User: The target is a bacterial SRPBCC domain-containing protein, and the binder is an antibody Fv, a heavy-chain and light-chain variable pair. Residues are numbered sequentially along each chain.

Target sequence: MKSLSSEIQIGAPIDLVWKVLTDFANWKDWNPMVTRAEGDAAVGSKLRITMRGPDGKDAMKYEANVITSSAPKSFRWRATAMAGFMLTNDRVFELREEDGRTVFTNREEFKGLMLPLFSGKMSEFVVPMLEEMNKALKAKAEGKS

Starting binder sequence: VH: DVQLQESGPGLVKPSQSLSLTCSVTGYSDEFFVIYNWIRQFPGNKLEWMGYIDFLGYTRYNPSLKNRVSITRDTSKNQFFLKLNSVTAEDTARYYCTRQEGVISYWGQGTLVTVSA VL: DIVMTQSQKFMSTSVGDRVSITCKASQNVDSYLAWYQQKPGQSPKLLIYSASSRHTGVPDRFTGSGSGTDFTLTINNMKSEDLADYFCQQDKSLPMTFGAGTKLELK

Which part of the target does the binder cover?

Reply: It covers a largely greasy surface. Target residues Met51, Ala59 and Met60 lie on strands, near a helical stretch that includes Leu117, Phe125 and Met129. Two charges stand out on the helices: Lys121 and Glu124. In the starting model, heavy-chain Phe31, Phe32, Phe54 and Leu55 cover hydrophobic target residues, while heavy-chain Arg59 pairs with Glu124 and light-chain Asp91 with Lys121. The structures and the binding effects discussed here are all computed, not measured.

User: Take the first design: heavy-chain p.Ile34Phe in CDR-H1 with p.Asp53Asn in CDR-H2. How does it fare?

Reply: It outperforms the starting sequence in silico and becomes the parent sequence. Ile34 only grazes target Phe125, whereas Phe34 rests firmly against it. Asp53 also touches Phe125, and Asn53 does so more lightly. A larger aromatic side chain at 34 probably suits this greasy neighbor, but the mutations come together, so neither can be credited alone.

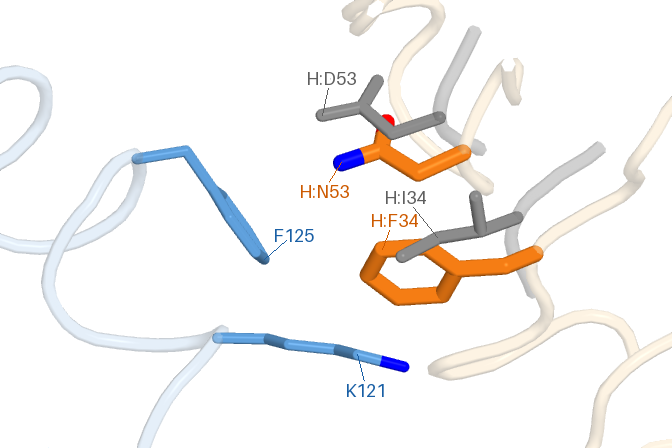
Heavy-chain p.Ile34Phe and p.Asp53Asn near target Lys121 and Phe125, with old side chains in gray, new ones in orange and target residues in blue. Dashes in these pictures mark polar contacts in a single prediction; the discussion ignores those that don't recur across predictions.

User: What about heavy-chain p.Phe54Tyr in CDR-H2, which adds a hydroxyl to the ring?

Reply: Predicted affinity is essentially unchanged, so the parent sequence stays. Phe54 lies against target Met60 and Phe125, and Tyr54 keeps both contacts. The likely reason for the tie is that the aromatic ring, common to both residues, does most of the work here.

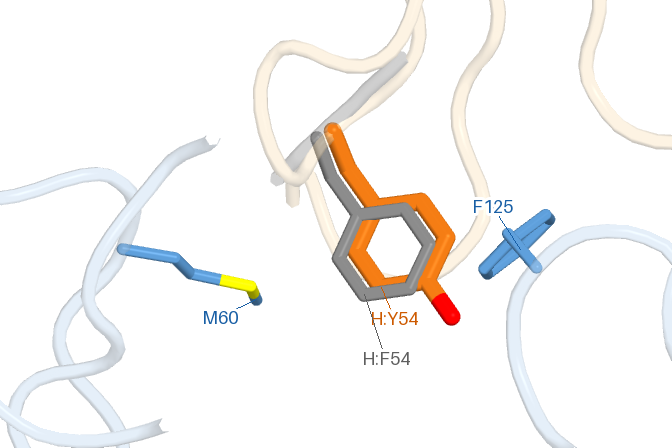
Heavy-chain p.Phe54Tyr beside target Met60 and Phe125.

User: Next, heavy-chain p.Leu55Val, a slightly shorter hydrophobic residue in the same loop?

Reply: This design comes out behind in the prediction, and Leu55 is kept. In the parent sequence, Leu55 reaches target Met51, Met60, Phe125 and Met129. Val55 holds on to Phe125 alone. The shorter side chain presumably fills less of the space between these residues, even though it is still hydrophobic.

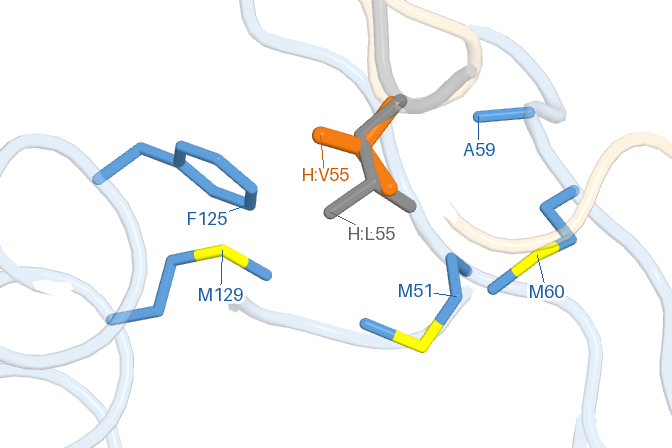
Heavy-chain p.Leu55Val among target Met51, Ala59, Met60, Phe125 and Met129.

User: Heavy-chain p.Tyr57Thr, also in CDR-H2, replaces an aromatic ring with a small polar side chain. What happens?

Reply: The mutation is predicted to destabilize the complex by a wide margin, so the parent sequence is unchanged. Tyr57 sits against target Pro54 and Met129. For the Thr57 variant, the model gives no reliable placement, so its new contacts can't be described. Thr is probably too small to cover what the Tyr ring covers.

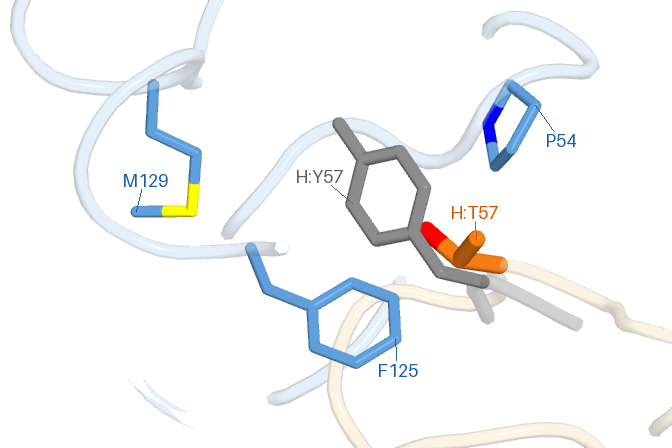
Heavy-chain p.Tyr57Thr near target Pro54, Phe125 and Met129.

User: Consider heavy-chain p.Phe32Ser in CDR-H1 together with p.Gly101Val in CDR-H3.

Reply: The modelled interaction gets much weaker, and neither mutation is carried forward. Phe32 is in contact with target Leu87, Asn89, Phe110, Phe118 and Met122, while Gly101 only brushes Leu117 and Phe118. The variant has no dependable pose. Swapping a large aromatic for a small polar Ser probably hurts in such a hydrophobic pocket, but the share due to Val101 is unknown.

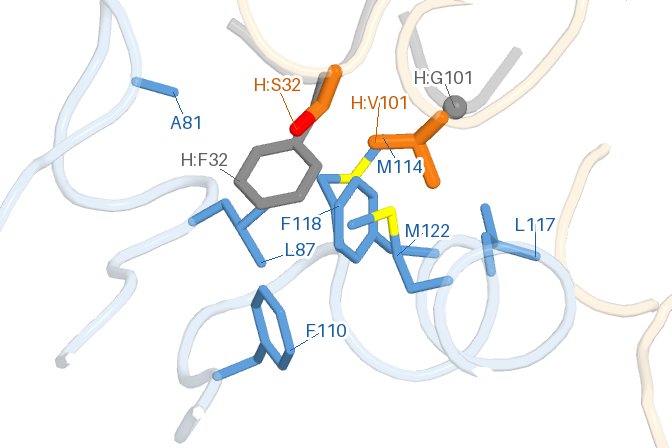
Heavy-chain p.Phe32Ser and p.Gly101Val around target Ala81, Leu87, Phe110, Met114, Leu117, Phe118 and Met122.

User: Now two conservative changes in CDR-H3: heavy-chain p.Val102Ala and p.Ser104Thr?

Reply: This pair comes out ahead in the prediction and becomes the new parent sequence. Val102 touches target Leu117. Ala102 still does, and its backbone now hydrogen-bonds with the backbone of Leu117. Residue 104 has no steady target contact before or after. The smaller Ala may let the loop come closer, though the two mutations aren't separated.

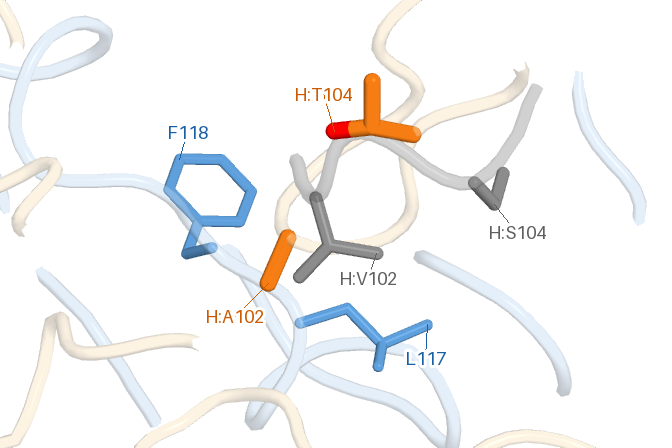
Heavy-chain p.Val102Ala and p.Ser104Thr by target Leu117 and Phe118, with the old binder laid onto the new pose.

User: Back to position 57: does heavy-chain p.Tyr57Gln do the job with a longer polar side chain?

Reply: It underperforms the parent sequence in silico by a large margin, so Tyr57 stays. In the current parent, the Tyr57 side chain hydrogen-bonds to the backbone of target Arg52, and the residue also contacts Gly53, Pro54 and Phe125. No trustworthy pose is available for Gln57. Gln can hydrogen-bond too, so the missing aromatic ring is the likelier problem.

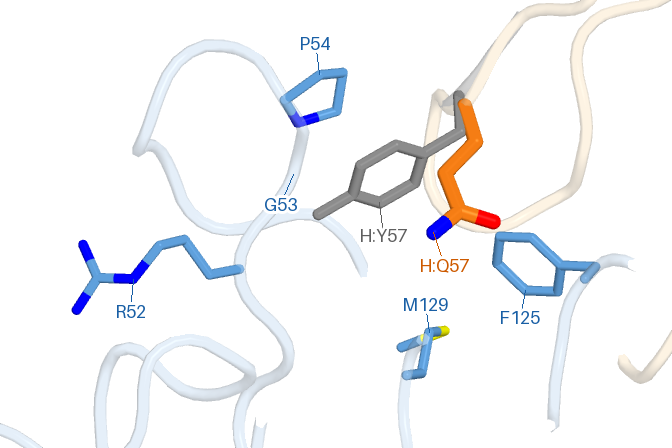
Heavy-chain p.Tyr57Gln near target Arg52, Gly53, Pro54, Phe125 and Met129, with the variant laid onto the earlier design's pose.

User: And heavy-chain p.Gln99Arg in CDR-H3, where a neutral residue gains a positive charge?

Reply: Predicted affinity is far lower, and the parent sequence keeps Gln99. That residue hydrogen-bonds to target Lys121. Arg99 puts a second positive charge near the lysine, and repulsion between the two is a plausible cause. The variant's own pose is too uncertain to confirm it.

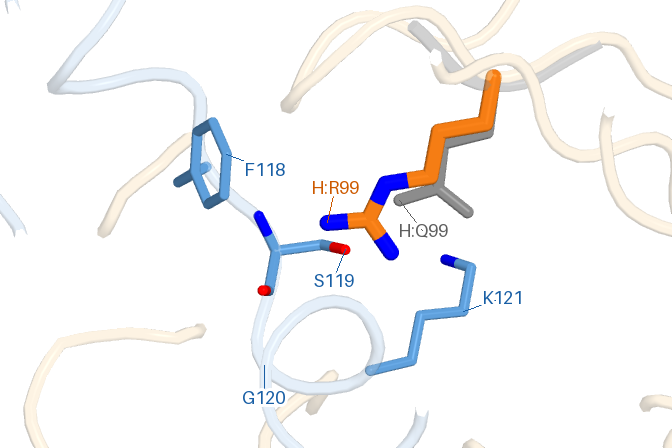
Heavy-chain p.Gln99Arg near target Phe118, Ser119, Gly120 and Lys121, with the variant laid onto the earlier design's pose.

User: What if arginine goes in on both chains: heavy-chain p.Tyr57Arg with light-chain p.Tyr49Arg, a framework residue?

Reply: The complex is predicted to be strongly destabilized, and both tyrosines remain. Heavy-chain Arg57 touches target Met129 but loses the hydrogen bond to the Arg52 backbone and the contacts with Gly53, Pro54 and Phe125. Light-chain residue 49 touches Leu117 either way. The lost aromatic contacts at 57 look like the more likely cause, but the design doesn't isolate them.

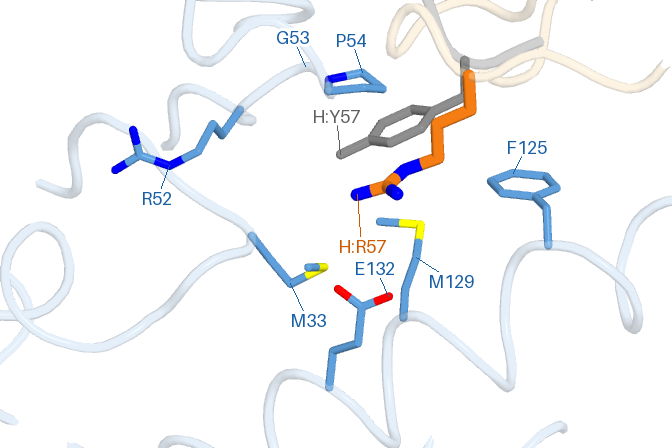
Heavy-chain p.Tyr57Arg near target Met33, Arg52, Gly53, Pro54, Phe125, Met129 and Glu132.

User: Heavy-chain p.Tyr57Phe keeps the ring and drops only the hydroxyl. Here it comes with p.Phe34Ile, which restores the starting residue at 34.

Reply: This design also falls far behind in the prediction, so neither mutation is adopted. Phe57 still touches target Pro54, but the hydrogen bond to the Arg52 backbone is gone, as are the contacts with Gly53 and Phe125. Ile34 has no steady target contact, whereas Phe34 meets Lys121 and Phe125. Both changes remove contacts, and the loss can't be divided between them.

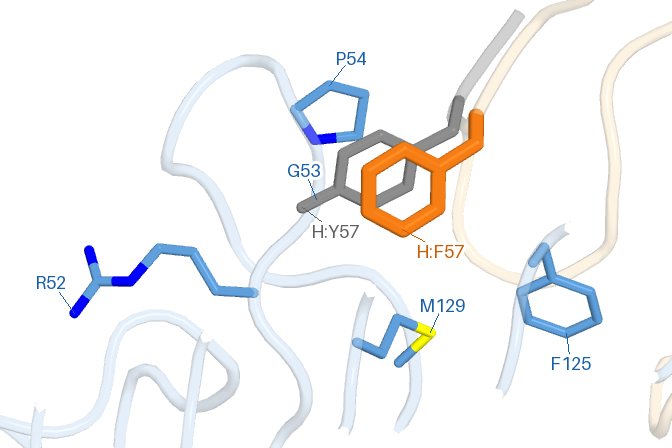
Heavy-chain p.Tyr57Phe near target Arg52, Gly53, Pro54, Phe125 and Met129.

User: Next, heavy-chain p.Ile103Glu in CDR-H3 with light-chain p.Asp91Ser in CDR-L3?

Reply: The modelled interaction weakens greatly, and the parent sequence stands. Heavy-chain Ile103 contacts target Leu117, a poor partner for a charged Glu. Light-chain Asp91 forms a salt bridge with Lys121, which an uncharged Ser cannot make, and its backbone pairs with that of Gly120. Either change could plausibly do harm, and with no reliable variant pose, their shares stay open.

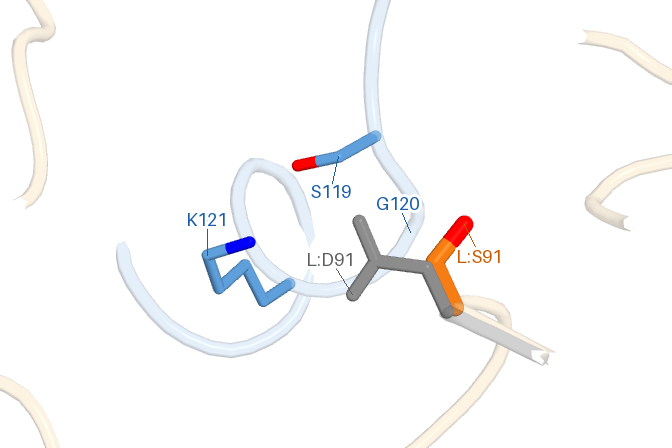
Light-chain p.Asp91Ser near target Ser119, Gly120 and Lys121, with the variant laid onto the earlier design's pose.

User: Heavy-chain p.Phe54Tyr again, now in a parent sequence that carries Ala102 and Thr104. Is the answer the same?

Reply: No, this time it is predicted to stabilize the complex, and Tyr54 enters the parent sequence. Residue 54 itself touches the same target residues as before, Met60 and Phe125. Elsewhere, the heavy-chain Asp29 side chain gains a hydrogen bond to the backbone of Met82. The contacts at 54 don't explain why the mutation helps here and not earlier. The changed background may matter.

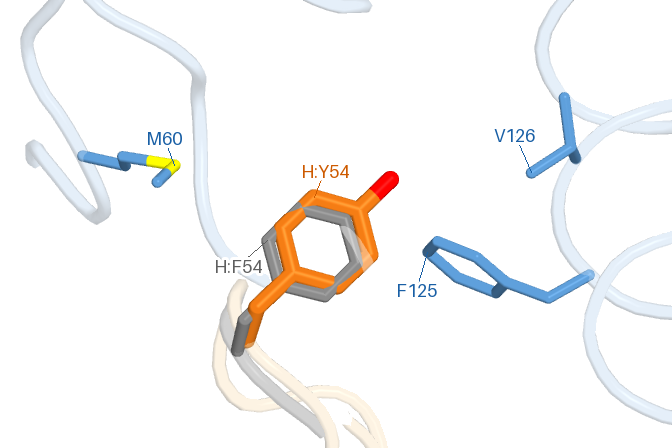
Heavy-chain p.Phe54Tyr near target Met60, Phe125 and Val126.

User: Then heavy-chain p.Tyr54His, paired with light-chain p.Met96Leu in CDR-L3?

Reply: It comes out behind the parent sequence in the prediction, so Tyr54 and Met96 stay. His54 still touches target Met60 and Phe125, but light-chain Leu96 has only a faint contact with Lys121, where Met96 has a firm one. The smaller, more polar His ring may suit the greasy surface less well, though the paired change leaves that unproven.

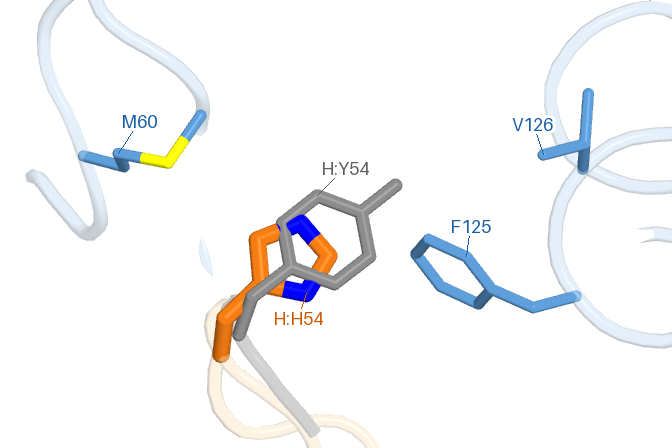
Heavy-chain p.Tyr54His near target Met60, Phe125 and Val126.

User: How about heavy-chain p.Asn53His in CDR-H2, on its own?

Reply: Predicted affinity drops sharply, and Asn53 is retained. His53 still contacts target Phe125, as Asn53 does. The losses are around it: heavy-chain Leu55 and Tyr57 both come away from Phe125, and Arg59 loses its salt bridge with Glu124. The bulkier ring probably disturbs its neighbors.

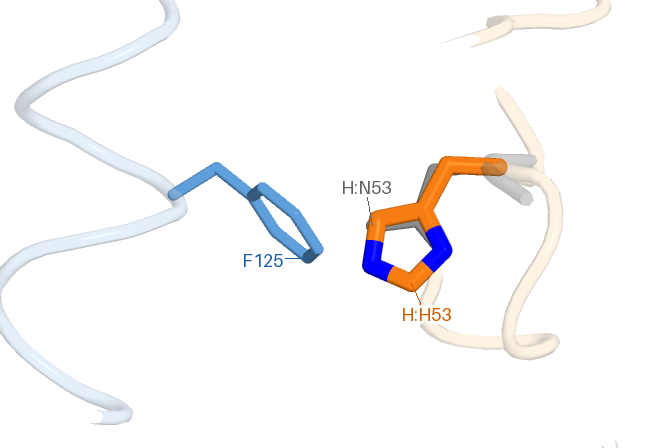
Heavy-chain p.Asn53His beside target Phe125.

User: And heavy-chain p.Leu55Gly with light-chain p.Ser50Arg in CDR-L2?

Reply: This pair is predicted to be far worse than the parent sequence and is not kept. Leu55 contacts target Met51, Ala59, Met60, Phe125 and Met129, and Gly has no side chain to replace it. Light-chain Ser50 only skims Pro116. Losing Leu55 is the likelier cause, but the variant's pose is unreliable and Arg50 can't be ruled out.

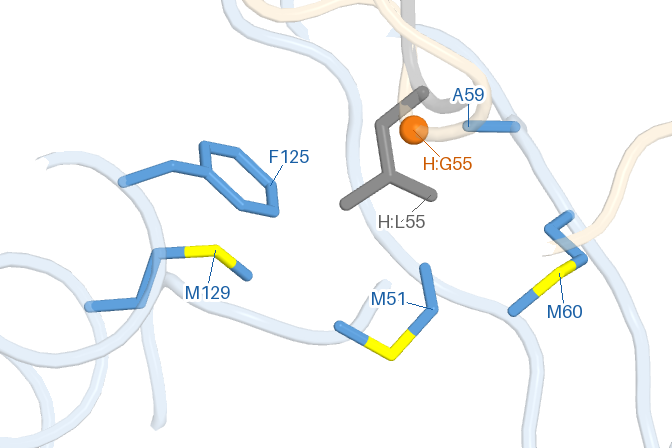
Heavy-chain p.Leu55Gly among target Met51, Ala59, Met60, Phe125 and Met129.

User: Now heavy-chain p.Phe34Asp in CDR-H1 with p.Gly56Tyr in CDR-H2. One aromatic goes and another arrives.

Reply: The design outperforms the parent sequence in silico and replaces it. Phe34 contacts target Lys121, Met122 and Phe125; Asp34 instead forms a salt bridge with Lys121. Gly56 hardly meets Pro54, whereas Tyr56 covers both Pro54 and Ala59. Opposite charges at 34 and added aromatic surface at 56 could each help, but their contributions aren't separated.

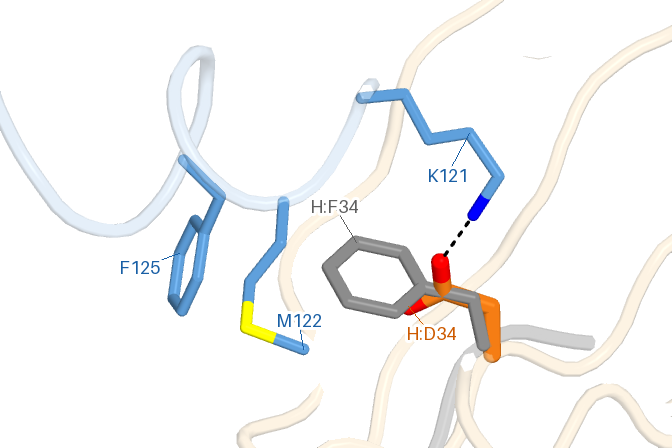
Heavy-chain p.Phe34Asp near target Lys121, Met122 and Phe125.

User: Which sequence is the overall best, and how does it compare with the start?

Reply: The latest parent sequence is the best, with predicted affinity far higher than at the start. Its heavy chain carries Asp34, Asn53, Tyr54, Tyr56, Ala102 and Thr104; the light chain is unchanged.

Final binder sequence: VH: DVQLQESGPGLVKPSQSLSLTCSVTGYSDEFFVDYNWIRQFPGNKLEWMGYINYLYYTRYNPSLKNRVSITRDTSKNQFFLKLNSVTAEDTARYYCTRQEGAITYWGQGTLVTVSA VL: DIVMTQSQKFMSTSVGDRVSITCKASQNVDSYLAWYQQKPGQSPKLLIYSASSRHTGVPDRFTGSGSGTDFTLTINNMKSEDLADYFCQQDKSLPMTFGAGTKLELK

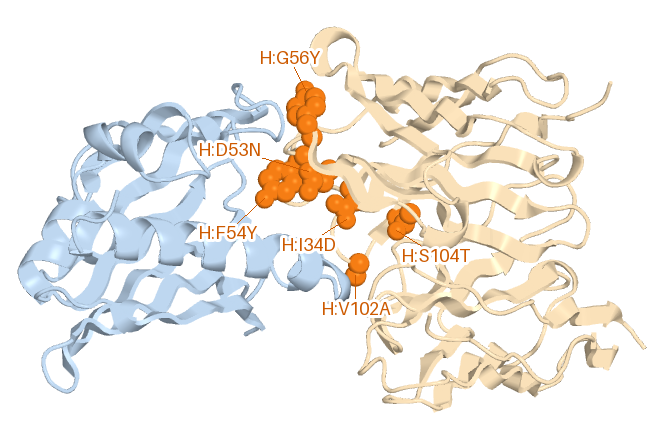
The whole final complex, with the target in pale blue, the binder in pale orange and the side chains that differ from the start as orange spheres.

User: What, then, does this target want from a binder?

Reply: The predictions favor a heavy chain that covers the greasy surface closely. Position 57 calls for Tyr: Thr and Gln each fail badly alone, and Arg and Phe fail in pairs. Position 55 wants Leu, since even Val is worse. Position 54 suits an aromatic, with Tyr equal to or better than Phe depending on background. Phe32 looks worth keeping, though Ser was tested only alongside another change.

Position 53 favors Asn over the bulkier His. Tyr56 and Ala102 belong to successful pairs, so their individual value is less certain.

Around target Lys121, the predictions favor neutral or negative partners: Gln99 and light-chain Asp91, with Asp34 a promising addition. Phe34 also appears in a winning pair, so charge isn't the only option there. Avoid Arg at 99, and be wary of small or polar replacements where Leu55 and Tyr57 meet the hydrophobic surface.